Student: The target is 5-carboxymethyl-2-hydroxymuconate isomerase from Rhodobacterales, and the binder is an antibody Fv, numbered sequentially along each chain.

Target: MPHATLSYSADLDIDAPALLQEIEEILNAHDPGAGPCKGRAYPAQEFLHTHVLIRISALSKPHRDAAFTAALLSDLEMRIKARLSQACYFTLAIDYSGPNYVTNRFTPEA

Starting design: VH: EVQLLESGGRLVQPGGSLTLSCAASGFTLNNGIMSWLRQAPGKGLEWVSGINLSNGVTYYAASVKGRFTISRDNSKNTLYLQMNSLTADDTAVYYCAKGGVSPKSVYGFAYWGQGTLVTVSS VL: DIQMTQSPSTLSASVGDRVNITCRASQSIVSWLAWYQQKPGKAPKFLMYKADKLQTGVPSRFSGSGSGTEFTLTISSLQPDDFATYYCQHAVVPYTTFGQGTKVEIK

Co-folded model of the target and the binder:
């Protein structure tokens, strides 16, 4: 289901696990059926400009229309920025996947 | 210090129009979400409208959509609510409100104005 | 829209009593719940955030609990300053809504 990628310049002091957990909580508050949001963080040791780039991917679904997406982006922007203590360039994007994917919870056989 | 001051509430006839203002000080209208809320006499709080100050996207409760317009003027540091086609159900004290800027205060409305009374009566 | 339902609507209590106010959301809001206190003629005061965290300056006799759809505000020993109306709010922005309120009045 959803994934979150947190990319940022290493001069930013970010509690990445806490921020990724909050992103999941916000997503599930807007869309209880979204399920777990798998997150990862990439501090960039070599960078140009102090910045954060957050990309969230999710499946395209009828209820995830423009109005839903705008509301979710507004909530995410506000709460993510409240956790940033340093000035930076800020980019937050939601991408919806087309039909060419496989997603599931994989469990190896015992 | 963050301060919000509403003005413009008055008596209006049904079908009339009115603009409310919210003068902001202690911050600029360039980030976060600001909202209008209302409280009818003896009733509870109702969220009315909000605006994302970063990109100008606006949001409305179903009860006011199509009749009310939220806007802002950054040069005057002022939030507005234009209200059209007013009915008796719109009679209320109107508040502007803002969440805080810290992790402790962003999860609710930390700052409120004093309110301005709008009465819709024939 | 997420609907918030408070109970009771009115509660009569004496100074020193333990008071519980409940709030139910029509869908899970995880922990995105705020509590407000309002006295007549005044704007609401931000009391608690994220279900169980006190805002700065709020007395420790106030506490909150819950997650998902059911939440409780507790006043452990009611004081004269606590007679007011209390509102819950889901803080899932921008489309936030409030419960109808619970009036706590003197017995």
């Amino acid at each position: 289901m959803p994934h979150a990628t947190l990319s940022y310049s290493a001069d930013l002091d970010i509690d990445a696990p806490a921020l990724l957990q909050e992103i999941e909580e916000i997503l599930n508050a807007h869309d209880p059926g979204a399920g777990p949001c798998k997150g990862r963080a990439y501090p960039a040791q070599e960078f140009l400009h102090t910045h954060v780039l957050i990309r969230i991917s999710a499946l395209s679904k009828p209820h995830r229309d423009a109005a839903f997406t705008a509301a979710l982006l507004s909530d995410l922007e506000m709460r993510i920025k409240a956790r940033l203590s340093q000035a930076c360039y800020f980019t937050l994007a939601i991408d919806y996947s087309g039909p060419n994917y496989v997603t599931n919870r994989f469990t190896p056989e015992a | 210090e963050v301060q919000l001051l509403e003005s413009g509430g008055r008596l209006v006839q049904p079908g009339g129009s009115l603009t409310l203002s919210c003068a902001a000080s202690g911050f600029t209208l360039n980030n976060g979400i600001m909202s209008w809320l209302r409280q009818a006499p003896g009733k509870g709080l109702e969220w009315v409208s909000g605006i994302n100050l970063s990109n100008g996207v606006t949001y409305y409760a179903a009860s006011v959509k199509g009749r009310f317009t939220i806007s802002r003027d950054n040069s005057k540091n002022t939030l507005y609510l234009q209200m059209n086609s007013l009915t008796a159900d719109d009679t209320a004290v109107y508040y502007c409100a803002k969440g805080g800027v810290s992790p402790k205060s962003v999860y609710g409305f930390a700052y409120w104005g004093q309110g301005t009374l709008v009465t819709v009566s024939s | 829209d997420i609907q918030m339902t408070q109970s009771p609507s009115t509660l009569s209590a004496s100074v020193g009593d333990r008071v519980n106010i409940t709030c139910r959301a029509s869908q899970s809001i995880v922990s995105w719940l705020a509590w407000y206190q309002q006295k007549p003629g005044k704007a609401p005061k931000f009391l608690m955030y994220k279900a169980d965290k006190l805002q700065t300056g709020v007395p420790s006799r106030f506490s909150g609990s819950g997650s998902g759809t059911e939440f409780t505000l507790t006043i452990s020993s009611l004081q004269p300053d606590d007679f007011a109306t209390y509102y819950c709010q889901h803080a899932v922005v921008p489309y936030t809504t409030f419960g109808q309120g619970t009036k706590v009045e003197i017995k």

Where is the site?

Tutor: Mainly on helical target stretches E22–H30 and A70–R83. I label binder residues heavy or light; unlabelled ones are the target's. Every structure and outcome here is predicted, and none is measured.

Student: Is heavy V106→F with heavy Y107→H and light V30→Y predicted to outperform the starting design?

Tutor: No, it underperforms badly. Originally, heavy V106 rests against M78 and A82, heavy Y107 hydrogen-bonds to E22, and light V30 meets A29. The mutant cannot be placed reliably, so crowding is only a guess.

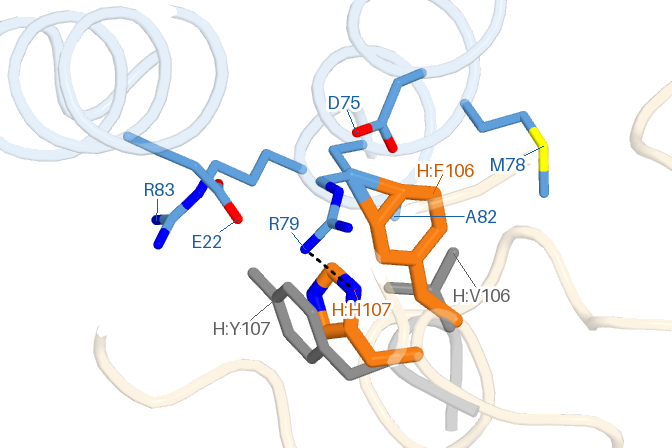
Heavy V106→F and Y107→H near target E22, M78, R79 and A82, with old side chains gray, new ones orange and target residues blue. The close-ups each come from a single predicted structure, whose polar contacts are dashed; only those that persist from model to model count as bonds in the text.

Student: Would heavy G99→I make a stronger or weaker candidate?

Tutor: Stronger, the prediction suggests. Glycine makes no lasting contact, whereas isoleucine reaches from CDR-H3 to M78, probably burying that nonpolar side chain. Heavy I33 also meets M78, and heavy V106's backbone bonds to R79. This becomes the working design.

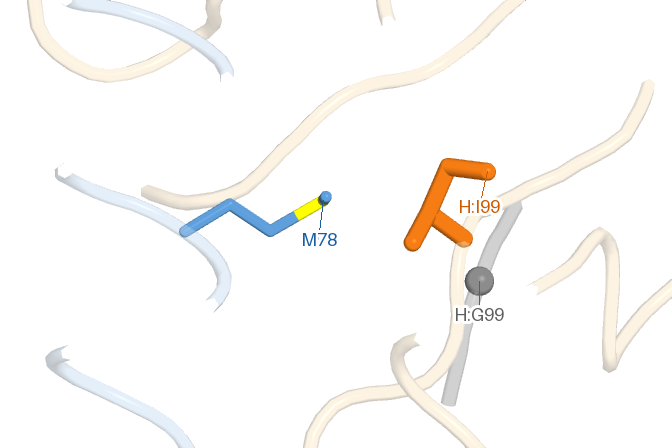
Heavy G99→I beside target M78.

Student: Are heavy S54→N, Y59→D and P103→A together predicted to strengthen or weaken binding?

Tutor: To weaken it greatly. Heavy S54 bonds to E77, and heavy Y59 covers A70 and A71. Aspartate would replace that cover with charge, but without a dependable modelled complex the cause stays open.

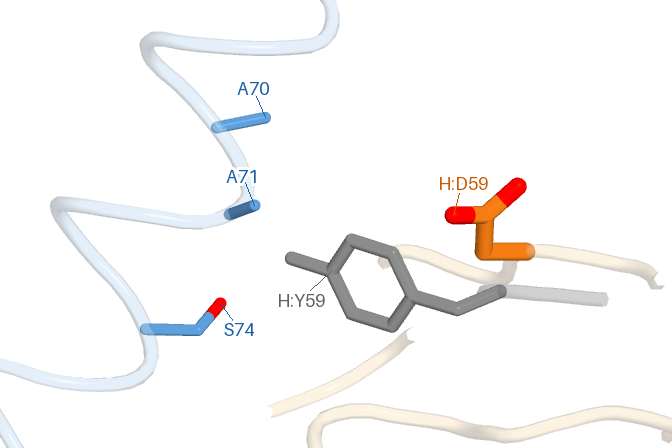
Heavy Y59→D near target A70, A71 and S74.

Student: Good or bad for predicted binding: light V93→I?

Tutor: Neither. Isoleucine keeps valine's contacts with D75 and M78, adds R79, and makes backbone hydrogen bonds to H30 and D75. The extra carbon apparently buys little, so valine stays.

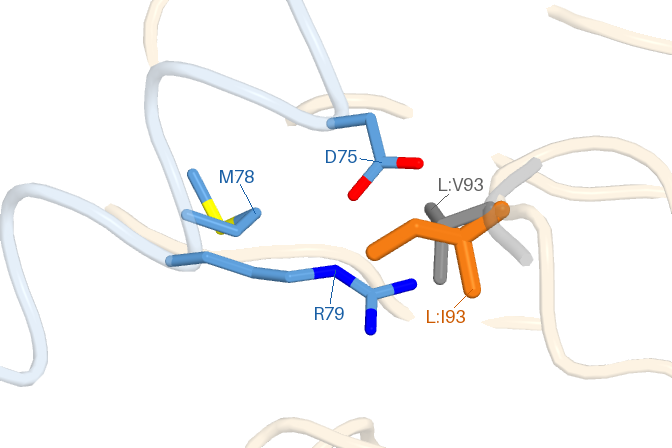
Light V93→I near target D75, M78 and R79.

Student: I'm curious whether light V92→H leaves the target bound more firmly.

Tutor: No, less firmly in the prediction. Valine only grazes A29, H30, D75 and R79. Histidine leans on A29 and bonds to its backbone, but partly burying a polar ring may cost more than that returns.

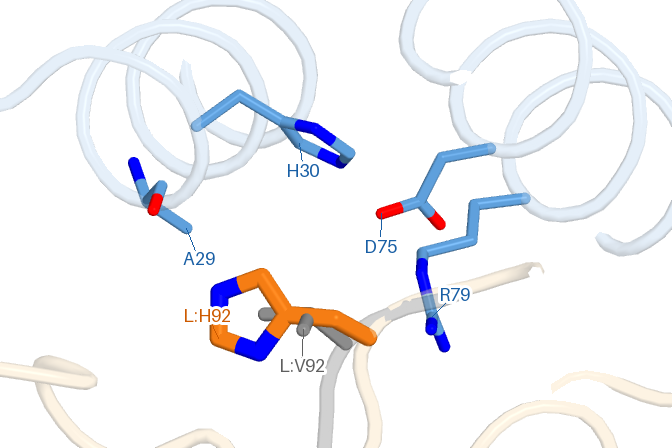
Light V92→H near target A29, H30, D75 and R79.

Student: Should light Q27→F, W32→N and P94→Y together keep, gain or lose binding?

Tutor: They are predicted to keep it. Light 27 stays clear of the target. Light N32 bonds to R79 but gives up tryptophan's hold on E25 and I26, while light Y94 spreads from A71 to A70 and S74. Heavy-chain bonds to S74, E77 and K81 disappear, so gains and losses may cancel. The working design stands.

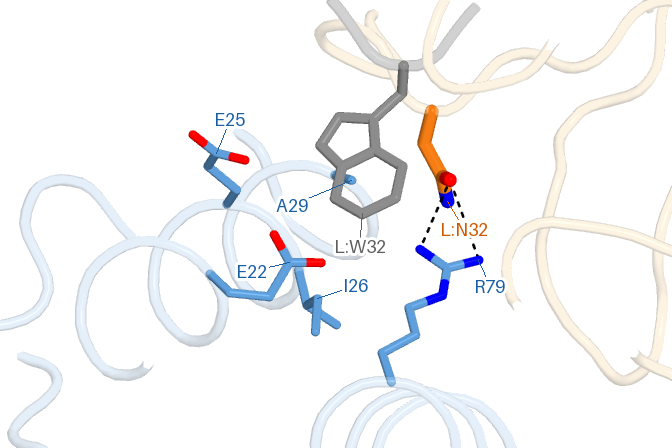
Light W32→N near target E25, I26, A29 and R79.

Student: Does light V92→I outperform the working design?

Tutor: No, they are predicted to perform alike. Isoleucine sits more fully against A29 and H30, yet that alone seems insufficient, and it is not kept.

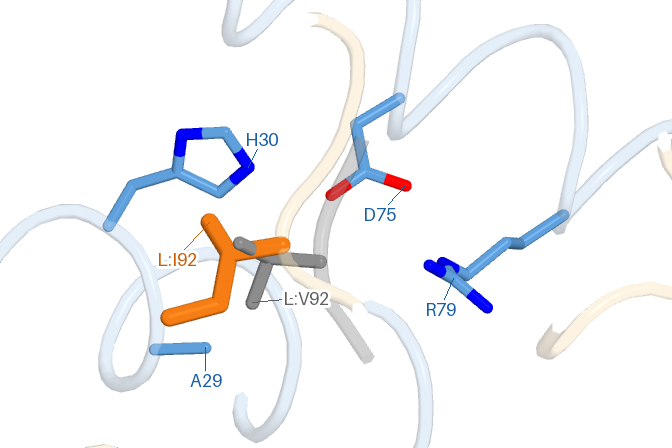
Light V92→I beside target A29 and H30.

Student: Stronger or weaker with heavy S54→T, S102→T and Y107→F?

Tutor: Neither; the modelled binding seems equivalent. Heavy T54 preserves the bond to E77, and heavy 102 still skims A82. Heavy F107 stays against R79 but, lacking a hydroxyl, loses the bonds to E22 and R83. Those may be dispensable, or offset by the other swaps. None carries forward.

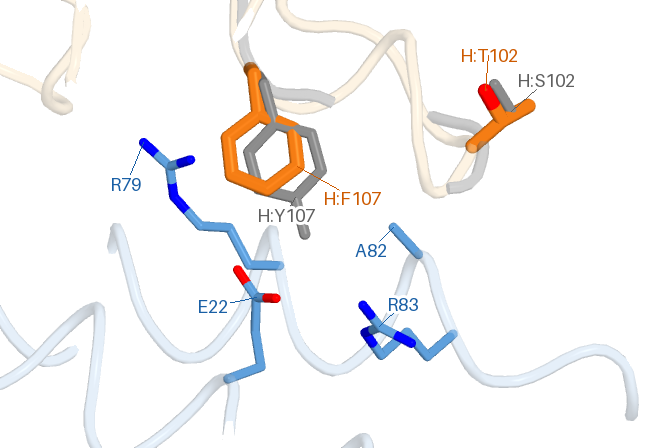
Heavy Y107→F and S102→T near target E22, R79, A82 and R83.

Student: Is heavy P103→N predicted to strengthen or weaken binding?

Tutor: Neither; it stays about the same. Both residues just brush A82, suggesting a peripheral position, although heavy Y107 loses its bond to R83. Proline remains.

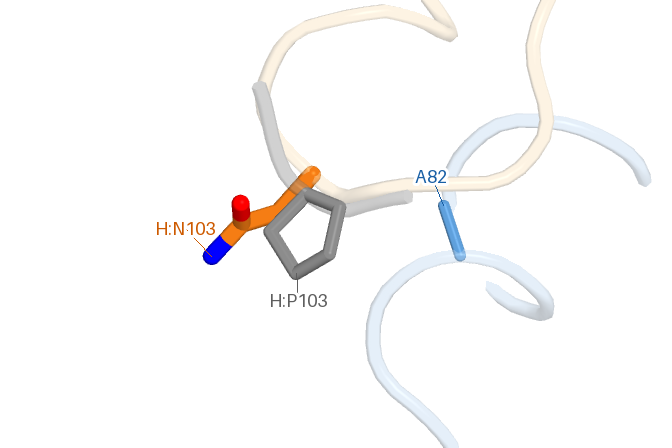
Heavy P103→N near target A82.

Student: Good or bad: heavy N30→D?

Tutor: Neither, by prediction. This CDR-H1 position makes no persistent contact either way, so the charge presumably finds no partner. Asparagine remains.

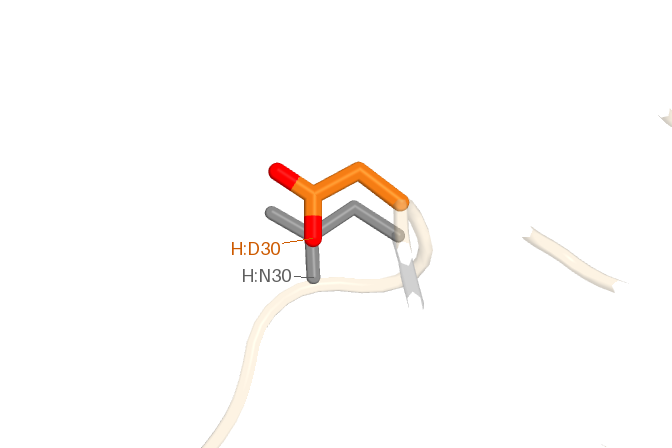
Heavy N30→D, with no target residue near enough to draw.

Student: Do heavy N31→W, Y59→F and V101→T leave the target bound more firmly?

Tutor: Yes, more firmly, as modelled. Heavy 31 trades a hydrogen bond to K81 for a broad ring against M78 and K81. Heavy F59 still covers A70 and A71 without tyrosine's hydrogen bonds, and heavy 101 remains at the fringe by A82. Added nonpolar burial is a plausible reason, though no swap is isolated. All three enter the working design.

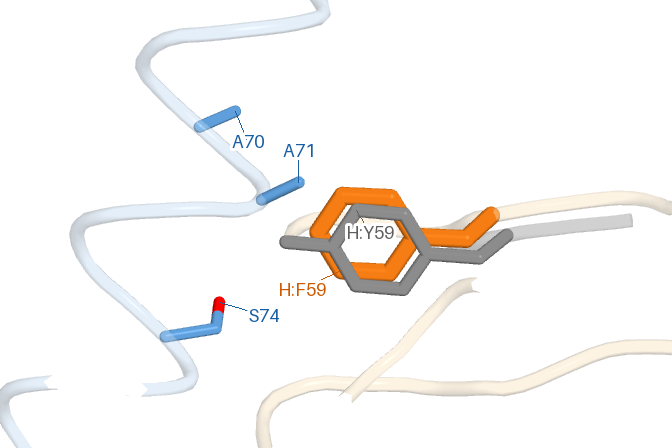
Heavy Y59→F near target A70, A71 and S74.

Student: Is heavy S102→I with light V93→D and Y95→P expected to keep, gain or lose binding?

Tutor: Likely to lose a great deal. Light V93 lies against D75, which could repel an aspartate, and proline removes light Y95's ring from A71. Heavy S102 hardly reaches A82. No trustworthy arrangement emerges, so these remain suspicions.

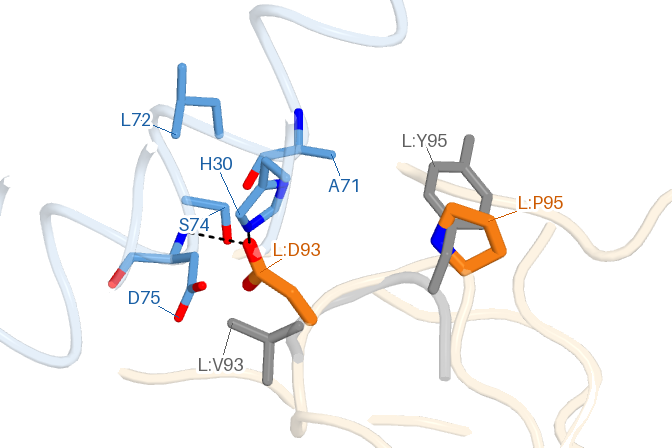
Light V93→D and Y95→P near target H30, A71, S74 and D75.

Student: Does heavy I33→Y with light W32→Y and V92→L outperform the working design?

Tutor: Yes, it is predicted to. Heavy 33 stays on M78. Light Y32 retains tryptophan's contacts with E25, I26, A29 and R79 and adds a hydrogen bond to E22. Light L92 settles against A29 and H30, and light V30 now meets E25, N28 and A29. The credit cannot be divided, and all three join the working design.

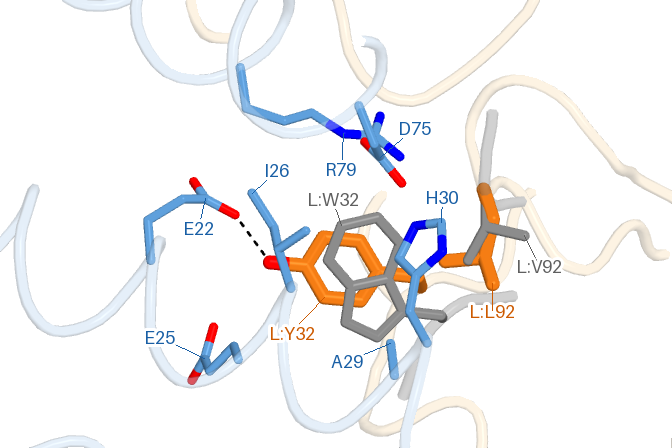
Light W32→Y and V92→L near target E22, E25, A29, H30 and R79.

Student: Stronger or weaker with heavy W31→D, F59→Y and V106→P?

Tutor: Much weaker, the prediction suggests. Heavy D31 forms a salt bridge with K81 but abandons M78 and sits near negatively charged E77. Heavy P106 loses valine's contacts with M78, R79 and A82, including the backbone bond. Heavy Y59 regains its hydrogen bonds and is tolerated in earlier designs, so the other swaps look likelier causes.

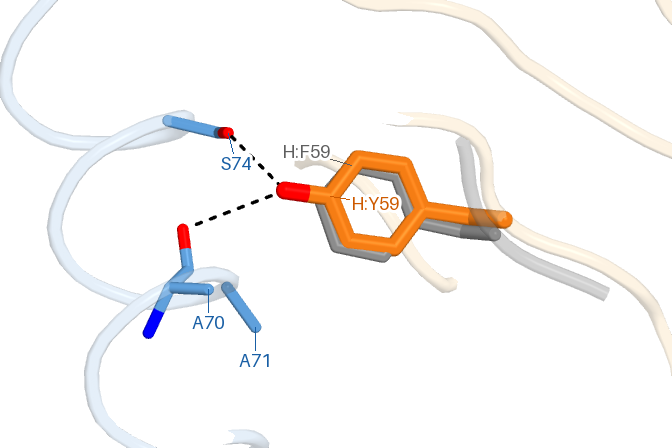
Heavy F59→Y near target A70, A71 and S74.

Student: Is heavy I99→L with heavy P103→E and light L92→M predicted to strengthen or weaken binding?

Tutor: Neither; it barely moves. Heavy L99 still meets M78, and light M92 still meets A29 and H30, suggesting latitude among nonpolar side chains. Heavy E103 reaches R83 without forming a salt bridge. The working design is unchanged.

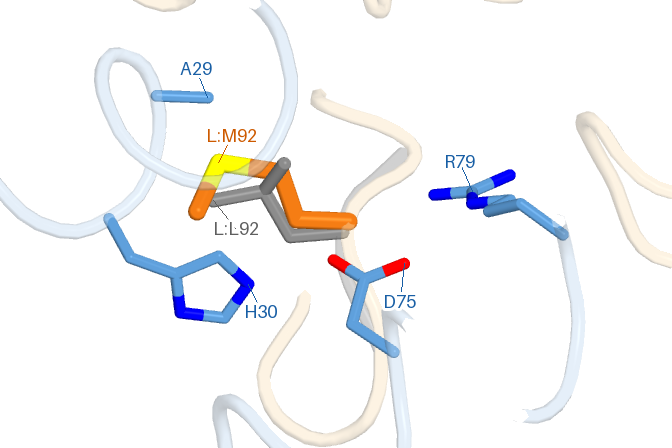
Light L92→M beside target A29 and H30.

Student: Good or bad: heavy S54→H and S102→I with light V30→T?

Tutor: Very bad for predicted binding. Heavy H54 still bonds to E77, heavy I102 stays marginal, and light T30 keeps valine's contacts while bonding to E25's backbone. Elsewhere, heavy N52 loses its bond to E77, and heavy V106 its bond to R79. These changes don't clearly explain so large a drop.

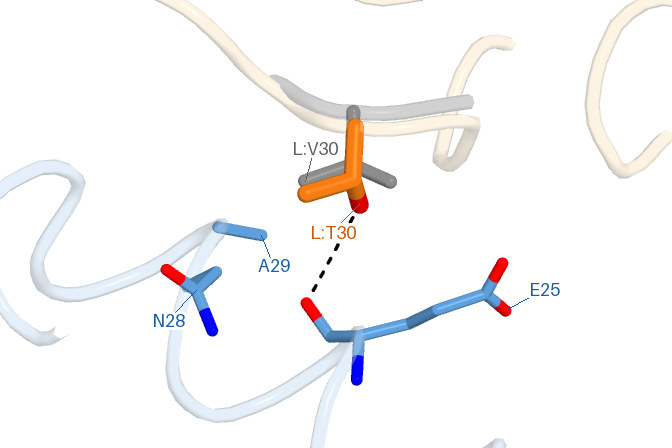
Light V30→T near target E25, N28 and A29.

Student: Does heavy G32→N with heavy T101→K and light Y95→F leave the target bound more firmly?

Tutor: No, about as firmly in the prediction. Heavy 32 and 101 still only graze M78 and A82, respectively. Light F95 covers A71 as tyrosine does, so the hydroxyl seems unnecessary. None is kept.

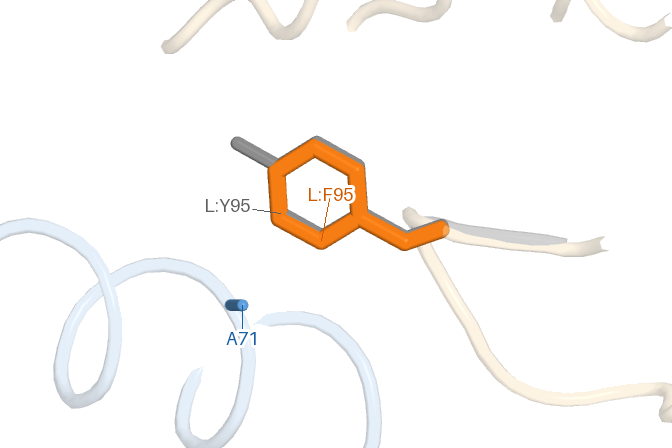
Light Y95→F beside target A71.

Student: Which design is best overall?

Tutor: The one carrying heavy N31→W, I33→Y, Y59→F, G99→I and V101→T with light W32→Y and V92→L. It is predicted to bind far better than the start, with a confidently modelled interface.

Final design: VH: EVQLLESGGRLVQPGGSLTLSCAASGFTLNWGYMSWLRQAPGKGLEWVSGINLSNGVTFYAASVKGRFTISRDNSKNTLYLQMNSLTADDTAVYYCAKIGTSPKSVYGFAYWGQGTLVTVSS VL: DIQMTQSPSTLSASVGDRVNITCRASQSIVSYLAWYQQKPGKAPKFLMYKADKLQTGVPSRFSGSGSGTEFTLTISSLQPDDFATYYCQHALVPYTTFGQGTKVEIK

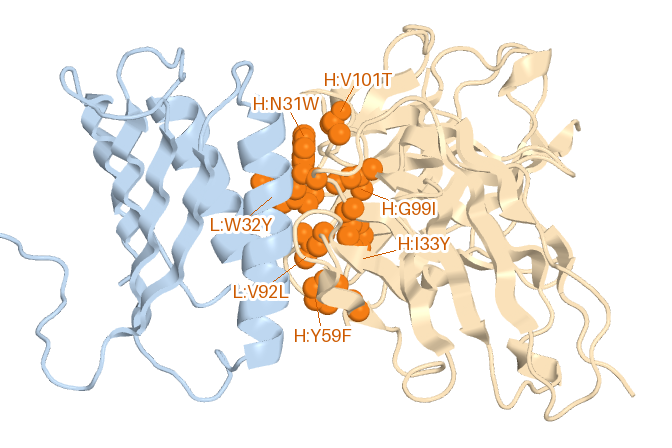
The final complex, with the target pale blue, the binder pale orange and side chains changed from the start as orange spheres.

Student: What does this target want from a binder?

Tutor: The predictions favor nonpolar cover around M78, from heavy W31, Y33, I99 and V106. Heavy 99 has the only isolated gain. They also favor rings over A70 and A71, at heavy 59 and light 95. On the other helix, the best design has an aromatic at light 32 and nonpolar side chains at light 30 and 92.

Polar contacts frame these patches. Heavy N52 and S54 bond to E77, heavy Y107 and light Y32 bond to E22, and light K50 pairs with E22 and E25. The backbones of heavy V106 and light A91 hold R79, and that of light V93 holds H30 and D75.

The predictions disfavor histidine at light 92. More tentatively, since these swaps come in groups, they disfavor aspartate at heavy 31, heavy 59 or light 93, proline at heavy 106 or light 95, phenylalanine at heavy 106, and isoleucine at heavy 102. An added hydrogen bond alone does not guarantee better predicted binding.